The site on this L7Ae/L30e/S12e/Gadd45 ribosomal protein from Thermoanaerobacteraceae poses a mixed chemical problem. Its mostly helical surface sets leucines, an alanine and a tyrosine among arginines and glutamines, so a binder faces both greasy side chains and polar groups that are costly to strip of water.

Target sequence: MSGIRSVRQYLGLGQRAGQVVSGDFVVRVKLRKKEAHLVIVAGDAAASTVRDIERLAKHASVPVVKFGTKMELGSALGRSPRAVVAVLNKPLADRILEILGGTKGE

Starting nanobody (VHH): EVQLVESGGGLVQPGRSLTLSCAASGFTISDYFGGWYRQAPGKQRELVAAIIDGITIYADSVKGRFTISRDNAKNSIYLQMNSLRPEDTALYYCAAESKETPPQYWGQGTQVTVSS

Structure prediction before any mutation:
Amino acid sequence: MSGIRSVRQYLGLGQRAGQVVSGDFVVRVKLRKKEAHLVIVAGDAAASTVRDIERLAKHASVPVVKFGTKMELGSALGRSPRAVVAVLNKPLADRILEILGGTKGE
Amino acid sequence: EVQLVESGGGLVQPGRSLTLSCAASGFTISDYFGGWYRQAPGKQRELVAAIIDGITIYADSVKGRFTISRDNAKNSIYLQMNSLRPEDTALYYCAAESKETPPQYWGQGTQVTVSS
């Protein structure tokens, strides 16, 4: 069983606790307020959305990772398909980055 | 057999404290996302607090007032509820979620009533 299934469950838990938000508008708001600690973009997100989100995240010094599809991200949150998700809890964001960084590296 | 048994609920005045306990049997609670949920009459069940791998997560409405903890020797999780308010009145449920395959196990709930 890979750590990627755990990412889905961490996102679902965060959503239920109000520590994960989704959707282009809300994520931009959280980035501008410096409340986000990680942004996840779906692999099938529109290029313009990804570019705009990456610019805002870079300005806020927030990491951006690609993970899943819009359908998969939506499913993890109990929502319709979502192109963009932000994690607002630092320890949760750090754990998700550990899991995804391990699969990316190394 | 898997069981979760909550205890510690009751009637308290606003501003007082309660500690809820949840004892797990038939499995090791630390292998799961351990959590407390609550449901007030006519409302949807909501996550109050969760603990996994040393990470604690709280709903904004209870942050700073409630503390979740785990005692592995007793195979139990706890919810310390301080500065209780009438809006905290609810049936509180203990839950465990698998990290890998999500069957949720639920207790029967313990009532907390905060009233002057």
């Amino acid at each position: 069983m890979s750590g990627i299934r755990s990412v889905r469950q961490y996102l679902g838990l965060g959503q239920r606790a109000g520590q994960v938000v989704s959707g282009d508008f809300v994520v931009r708001v959280k980035l501008r307020k410096k409340e986000a600690h990680l942004v996840i973009v779906a692999g099938d997100a529109a290029a313009s959305t990804v570019r705009d989100i990456e610019r805002l995240a870079k300005h806020a010094s927030v990491p951006v990772v690609k993970f899943g599809t819009k359908m998969e991200l939506g499913s993890a949150l109990g929502r319709s398909p979502r192109a963009v998700v932000a994690v607002l809890n630092k320890p949760l964001a750090d754990r998700i980055l550990e899991i995804l960084g391990g699969t990316k590296g190394e | 057999e898997v069981q979760l048994v909550e205890s510690g609920g009751g009637l308290v005045q606003p501003g007082r404290s309660l500690t809820l306990s949840c004892a797990a049997s038939g499995f090791t609670i630390s292998d799961y996302f351990g959590g407390w949920y609550r449901q007030a009459p006519g409302k949807q069940r909501e996550l109050v607090a969760a603990i996994i791998d040393g990470i604690t997560i709280y709903a904004d409405s209870v942050k700073g007032r409630f503390t979740i903890s785990r005692d592995n020797a007793k195979n139990s999780i706890y919810l310390q509820m301080n500065s209780l308010r009438p809006e905290d009145t609810a049936l509180y449920y203990c839950a465990a979620e698998s990290k890998e395959t999500p069957p949720q196990y639920w207790g029967q709930g313990t009532q907390v009533t905060v009233s002057s």

Every verdict on binding here comes from a prediction of the interface, and the structures too are computed rather than measured. Numbering is sequential along each chain, and all mutations are in the binder. By the parent I mean the best design so far.

The first mutant has histidine in place of Phe33, leucine in place of Ile52, glutamine in place of Glu97 and glycine in place of Pro102. In the parent, Phe33 in CDR1 rests on target Gln9 and Tyr10, and Ile52 in CDR2 meets the same tyrosine. In CDR3, Glu97 forms a salt bridge with target Arg16, and Pro102 grazes target Gln9. Predicted binding versus the parent: far weaker. No reliable bound structure emerges, so I cannot assign the damage to any one mutation.

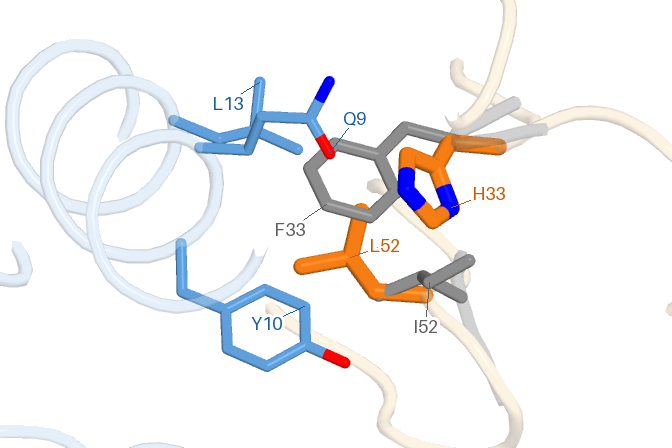
Histidine in place of Phe33 and leucine in place of Ile52, with old side chains gray, new ones orange, and target Gln9, Tyr10 and Leu13 blue. Each close-up shows one of several predicted models, with close polar atoms joined by dashes; the discussion ignores those that don't recur across predictions.

Next comes arginine in place of Thr101, a CDR3 residue that only brushes target Gln9. The way I read the prediction, this is a non-event for binding. The arginine finds no lasting partner, which probably explains the result, although binder Ile57 picks up a contact with target Gln19.

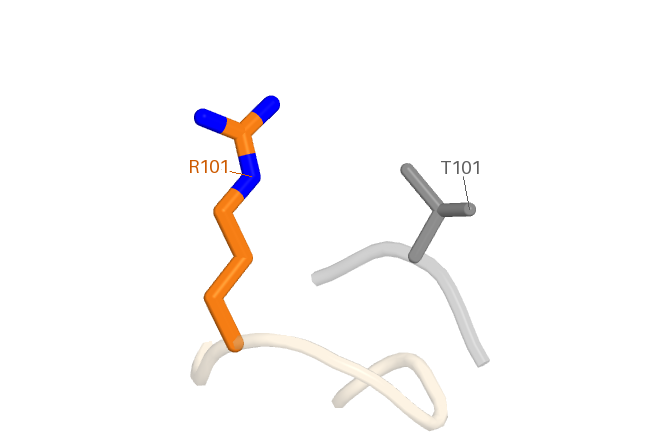
Arginine in place of Thr101, with the parent laid onto the new pose and no target residue close enough to draw.

The third mutant combines glutamate in place of Asp53, glycine in place of Ile55, histidine in place of Tyr58 and leucine in place of Ser98. In CDR2, Asp53 hydrogen-bonds to target Tyr10 and pairs with target Arg95, Ile55 lies against target Tyr10, Pro91 and Arg95, and Tyr58 skims target Ala17 and Gln19. Ser98 in CDR3 has a backbone hydrogen bond with target Gln9. This variant comes out at parity in predicted affinity.

Glu53 keeps the salt bridge, Leu98 the backbone bond and His58 the light touch. Gly55 gives up most of the old packing, but binder Ile52 now reaches target Pro91 and Leu92, and binder Thr56 gains a backbone bond with target Asn89. The losses and gains may simply cancel.

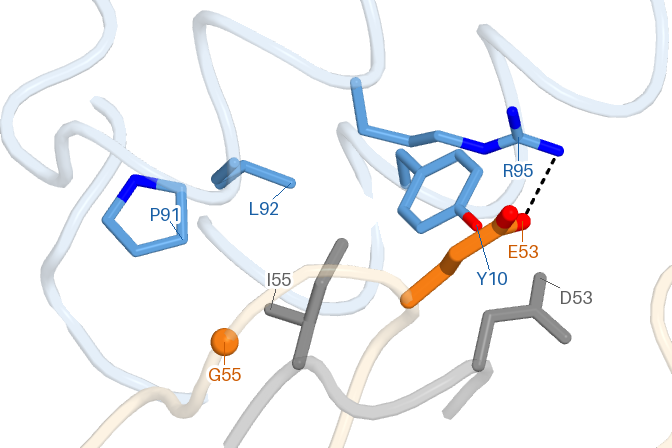
Glutamate in place of Asp53 and glycine in place of Ile55, with target Tyr10, Pro91, Leu92 and Arg95.

Now take alanine in place of Glu100, whose contact from CDR3 is a backbone hydrogen bond with target Gln9. Applied to this binder, the mutation is predicted to be neutral. The bond fades to a slight touch while binder Ile57 gains contact with target Gln19, suggesting that this parent can spare the bond.

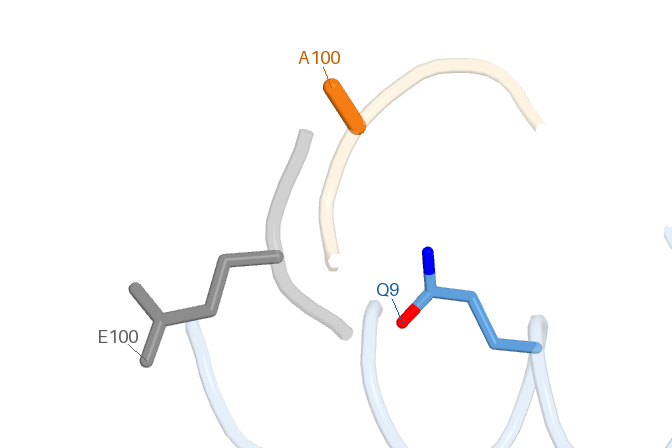
Alanine in place of Glu100 near target Gln9, with the parent laid onto the new pose.

Valine in place of Ile57 shortens a CDR2 side chain that sits on target Leu13 and Leu92. Against the parent, modelled binding is equivalent. Valine reaches both leucines and also target Ala17, so a slightly smaller hydrocarbon seems able to do the same job.

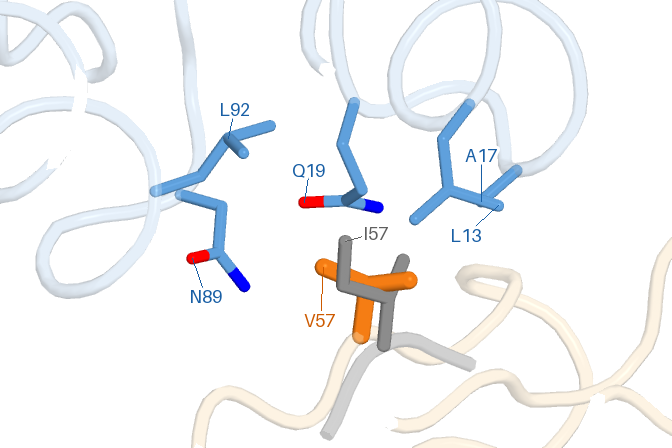
Valine in place of Ile57, with target Leu13, Ala17, Gln19, Asn89 and Leu92.

Glutamine in place of Asp53 puts a neutral amide where the acid engages target Tyr10 and Arg95. As I see it, this is a predicted loss for binding. There is no trustworthy pose to inspect, but glutamine cannot form a salt bridge, and the missing charge is the likely cause.

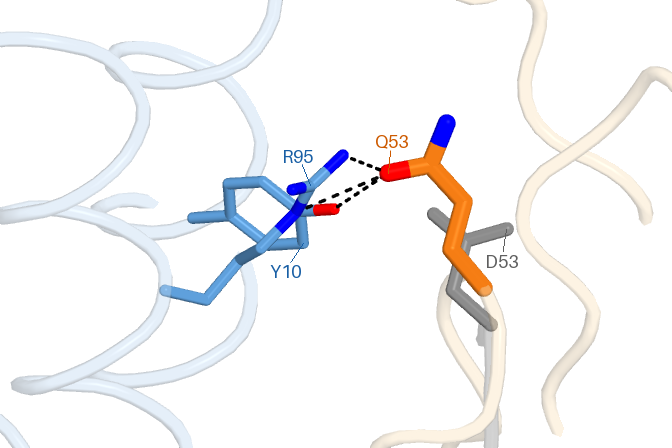
Glutamine in place of Asp53, with target Tyr10 and Arg95.

Another mutant carries tyrosine in place of Ile57, histidine in place of Tyr58, threonine in place of Lys99 and valine in place of Glu100. Ile57 covers target Leu13 and Leu92, Tyr58 grazes target Ala17 and Gln19, and both CDR3 residues have backbone bonds with target Gln9. The result is a large loss of predicted affinity, with no dependable placement on the target. I suspect crowding by Tyr57, though this mutant does not isolate it.

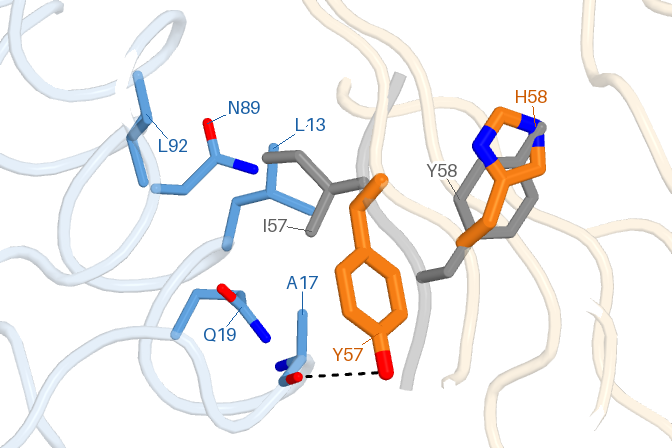
Tyrosine in place of Ile57 and histidine in place of Tyr58, with target Leu13, Ala17, Gln19, Asn89 and Leu92.

Asparagine in place of Tyr58 removes the ring from a residue that hardly meets target Ala17 and Gln19. In this binder, the expected effect on binding is neutral. Asn58 gains a backbone bond with target Gln19, which binder Ile57 now also touches, while binder Ser98 loses its bond with target Gln9. It looks like an even trade.

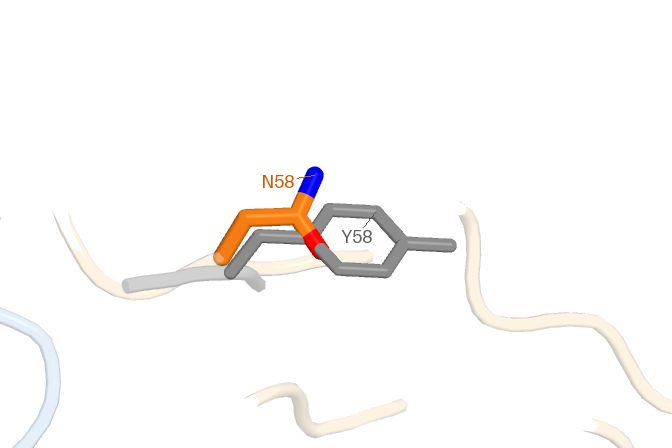
Asparagine in place of Tyr58, with no target residue close enough to draw.

Lysine in place of Ala50 changes a small CDR2 residue lying against target Leu13. Relative to the parent, computed binding is much weaker, and the complex has no convincing arrangement. A long, charged side chain probably fits badly where a methyl group faces a leucine.

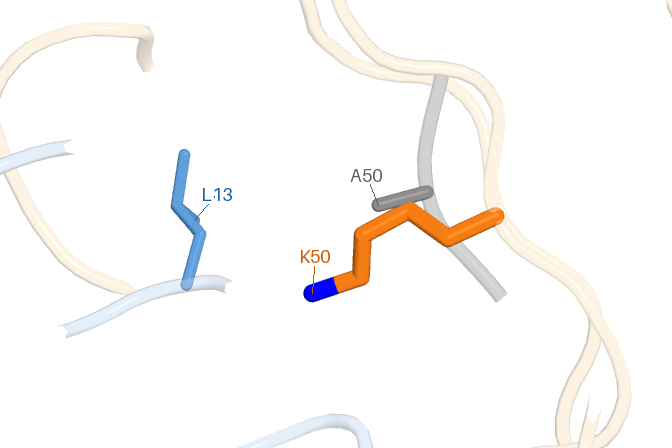
Lysine in place of Ala50, beside target Leu13.

Histidine in place of Tyr58 now appears alone, at the position that skims target Ala17 and Gln19. To my eye, the prediction shows no real change in binding. Histidine keeps those faint contacts, and binder Lys99 loses its backbone bond with target Gln9. The side chain at 58 seems to contribute little.

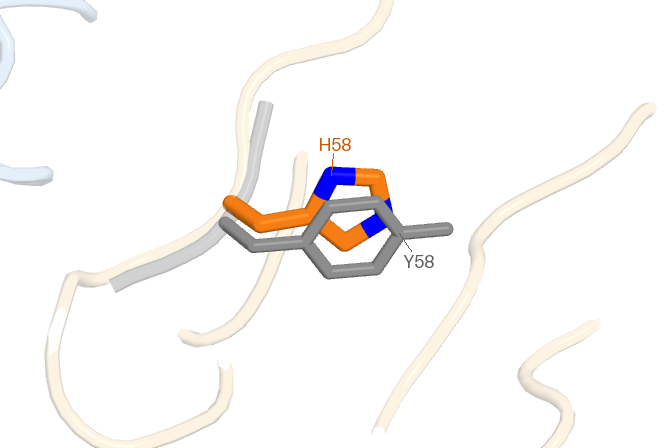
Histidine in place of Tyr58, with no target residue within drawing range.

Threonine in place of Ile57 brings a hydroxyl to the contact with target Leu13 and Leu92. This variant loses predicted affinity, and its pose is uncertain. Threonine is about the size of the tolerated valine, so polarity is the likelier problem: leucine side chains offer a hydroxyl no hydrogen bond.

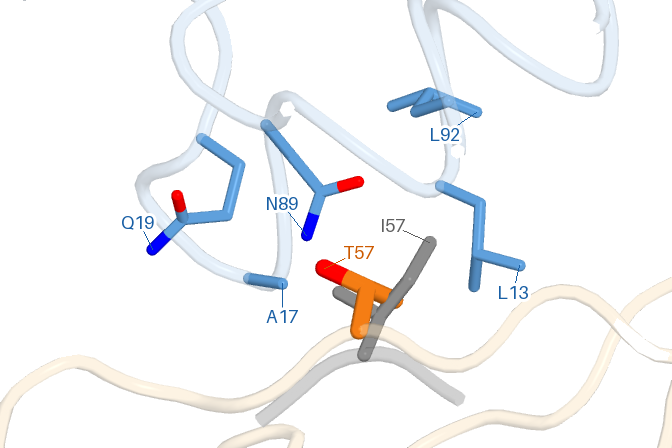
Threonine in place of Ile57, with target Leu13, Ala17, Gln19, Asn89 and Leu92.

Serine in place of Glu100 returns to a CDR3 backbone contact with target Gln9. Applied here, it is predicted to be neutral for binding. The hydrogen bond survives, which fits a contact that does not need the acidic side chain.

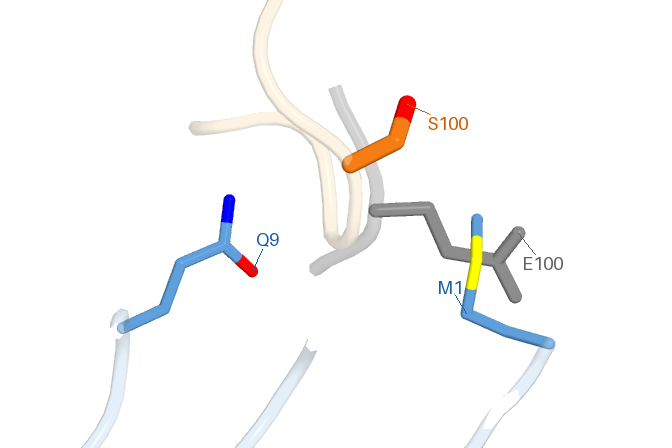
Serine in place of Glu100, with target Met1 and Gln9.

Lysine in place of Asp53 reverses the charge facing target Tyr10 and Arg95. Predicted binding versus the parent: weaker. The new contacts cannot be read with confidence, but both lysine and glutamine give up the pairing with the arginine, which points to a preference for an acid here.

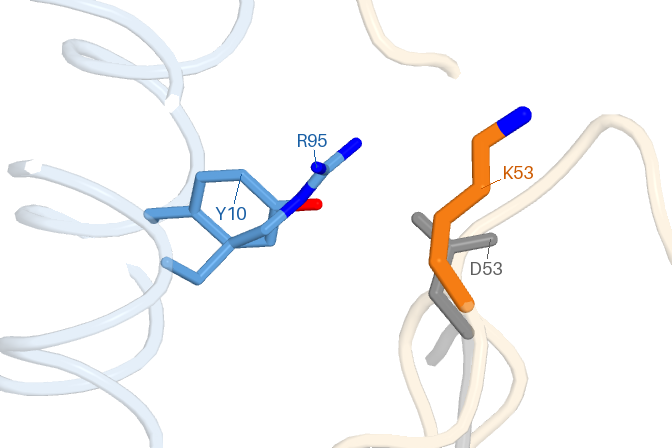
Lysine in place of Asp53, with target Tyr10 and Arg95.

Leucine in place of Ile57 moves the branch in the side chain that covers target Leu13 and Leu92. The way I see it, this is a predicted gain for binding, and the mutant replaces the starting design as the parent. Leu57 keeps both leucines and adds target Asn89, although binder Leu47 loses target Leu13 and binder Lys99 loses its bond with target Gln9. With size and greasiness nearly unchanged, better shape fit is the plausible reason.

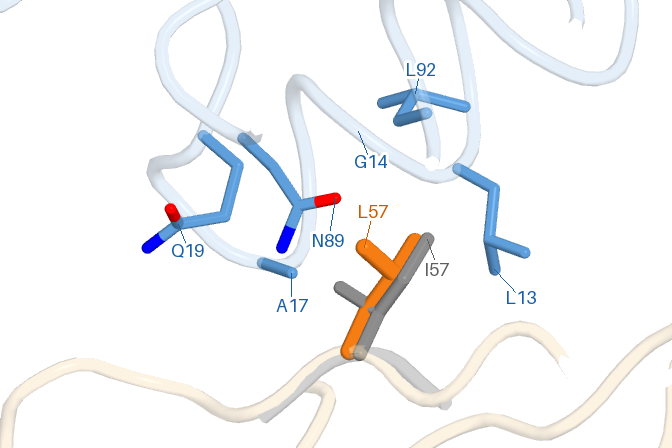
Leucine in place of Ile57, with target Leu13, Gly14, Ala17, Gln19, Asn89 and Leu92.

Onto that parent go leucine in place of Phe33, glutamine in place of Ile55, phenylalanine in place of Tyr58 and arginine in place of Thr101. Here Phe33 covers target Gln9, Tyr10 and Leu13, Ile55 leans on target Pro91 and Arg95, Tyr58 brushes target Ala17 and Gln19, and Thr101 has no regular partner. Predicted affinity falls steeply, and no credible pose remains. Positions 33 and 55 have the most packing to lose, so they are my suspects, but their effects cannot be separated.

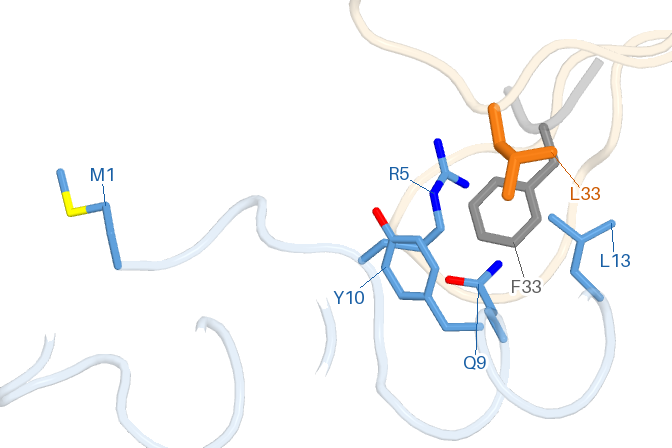
Leucine in place of Phe33, with target Met1, Arg5, Gln9, Tyr10 and Leu13.

Serine in place of Leu57 puts a small polar residue at the contact with target Leu13, Asn89 and Leu92. Applied to this binder, it is predicted to be highly detrimental. The bound geometry is unresolved, but as with threonine, the likely cost is the loss of nonpolar cover for the target's leucines.

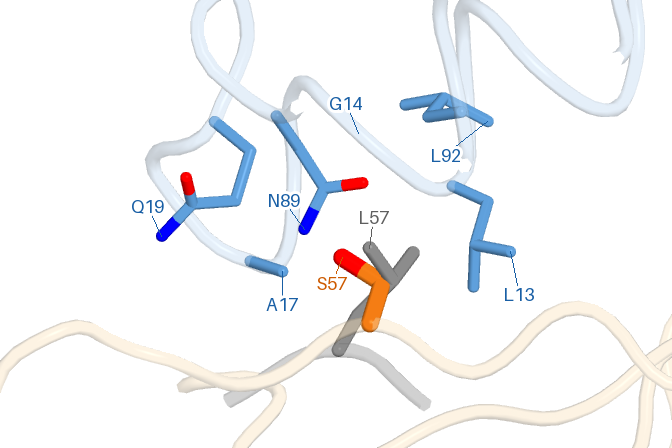
Serine in place of Leu57, with target Leu13, Gly14, Ala17, Gln19, Asn89 and Leu92.

The next mutant has leucine in place of Ile52, aspartate in place of Gly54, glutamine in place of Glu97 and glycine in place of Pro102. Ile52 touches target Tyr10, Gly54 in CDR2 has no stable contact, Glu97 pairs with target Arg16, and Pro102 grazes target Gln9. Against the parent, modelled binding is stronger, and all four mutations are carried forward.

Leu52 spans target Tyr10 and Leu13, and Asp54 forms a salt bridge with target Arg95. Gln97 hydrogen-bonds to target Gln9 and Arg16 while resting on target Leu13, and Gly102 makes no lasting contact. Elsewhere, binder Leu57 gains target Ala17, binder Lys99 and Glu100 gain backbone bonds with target Ser6 and Gln9 respectively, and binder Ala50 loses target Leu13. Three of these mutations also appear in the first mutant, so context evidently matters. Keeping Phe33, adding Asp54 or having Leu57 could each account for the difference.

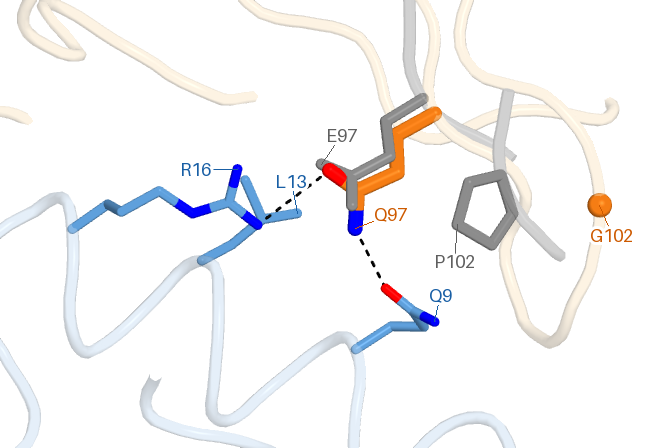
Glutamine in place of Glu97 and glycine in place of Pro102, with target Gln9, Leu13 and Arg16.

That parent then receives isoleucine in place of Leu52, phenylalanine in place of Leu57, glutamate in place of Gln97 and serine in place of Thr101. Leu52 lies on target Tyr10 and Leu13, Leu57 on target Ala17 and Asn89, and Gln97 engages target Gln9, Leu13 and Arg16, while Thr101 has no consistent partner. I read the prediction as a large loss for binding, so the parent stays.

Ile52 keeps the same partners, Phe57 adds target Leu13 and Leu92, Glu97 has only a salt bridge with target Arg16, and Ser101 brushes target Gln9. Meanwhile binder Phe33, Lys99 and Glu100 lose contacts with target Tyr10, Ser6 and Arg5 respectively. The larger ring may shift the binder, or the glutamine's hydrogen bonds may be missed, but the contacts do not settle which.

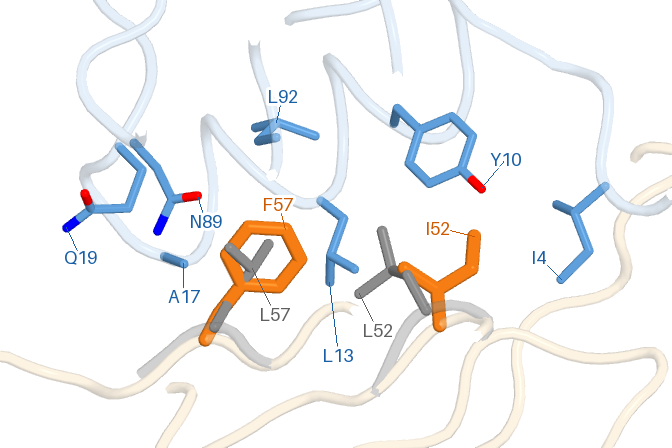
Phenylalanine in place of Leu57 and isoleucine in place of Leu52, with target Ile4, Tyr10, Leu13, Ala17, Gln19, Asn89 and Leu92.

The best design overall carries Leu52, Asp54, Leu57, Gln97 and Gly102. Its interface is modelled with confidence, and it is predicted to bind far better than the starting nanobody.

Final sequence: EVQLVESGGGLVQPGRSLTLSCAASGFTISDYFGGWYRQAPGKQRELVAAILDDITLYADSVKGRFTISRDNAKNSIYLQMNSLRPEDTALYYCAAQSKETGPQYWGQGTQVTVSS

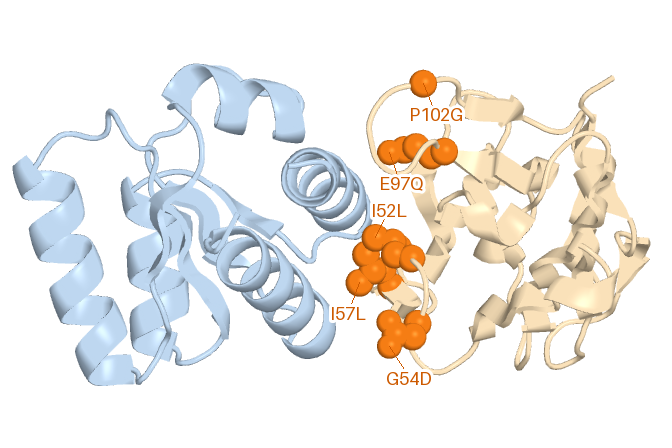
The whole final complex, with the target pale blue, the binder pale orange and the side chains that differ from the start as orange spheres.

For this target, the predictions favor a nonpolar center with matched polar groups around it. The clearest preference is a medium aliphatic side chain at binder position 57, where leucine does best and isoleucine and valine are workable. They also favor an acid at 53, facing target Tyr10 and Arg95. Asp54 at that arginine, Leu52 on target Tyr10 and Leu13, and Gln97 between target Gln9 and Arg16 are supported only as a set, together with Gly102. Binder Phe33 and Ile55 supply further packing, while framework Tyr37 and Leu47 meet target Arg16.

Binder positions 58, 100 and 101 tolerate the single mutations tried in the starting design, although Glu100 pairs with target Arg5 in the final one and may be less free there. The predictions argue against small polar residues at 57, loss of the acid at 53 and lysine at 50. I would also be wary of aromatic rings at 57 and of replacing Phe33, since every such mutant is predicted to bind far more weakly, though always with other mutations present.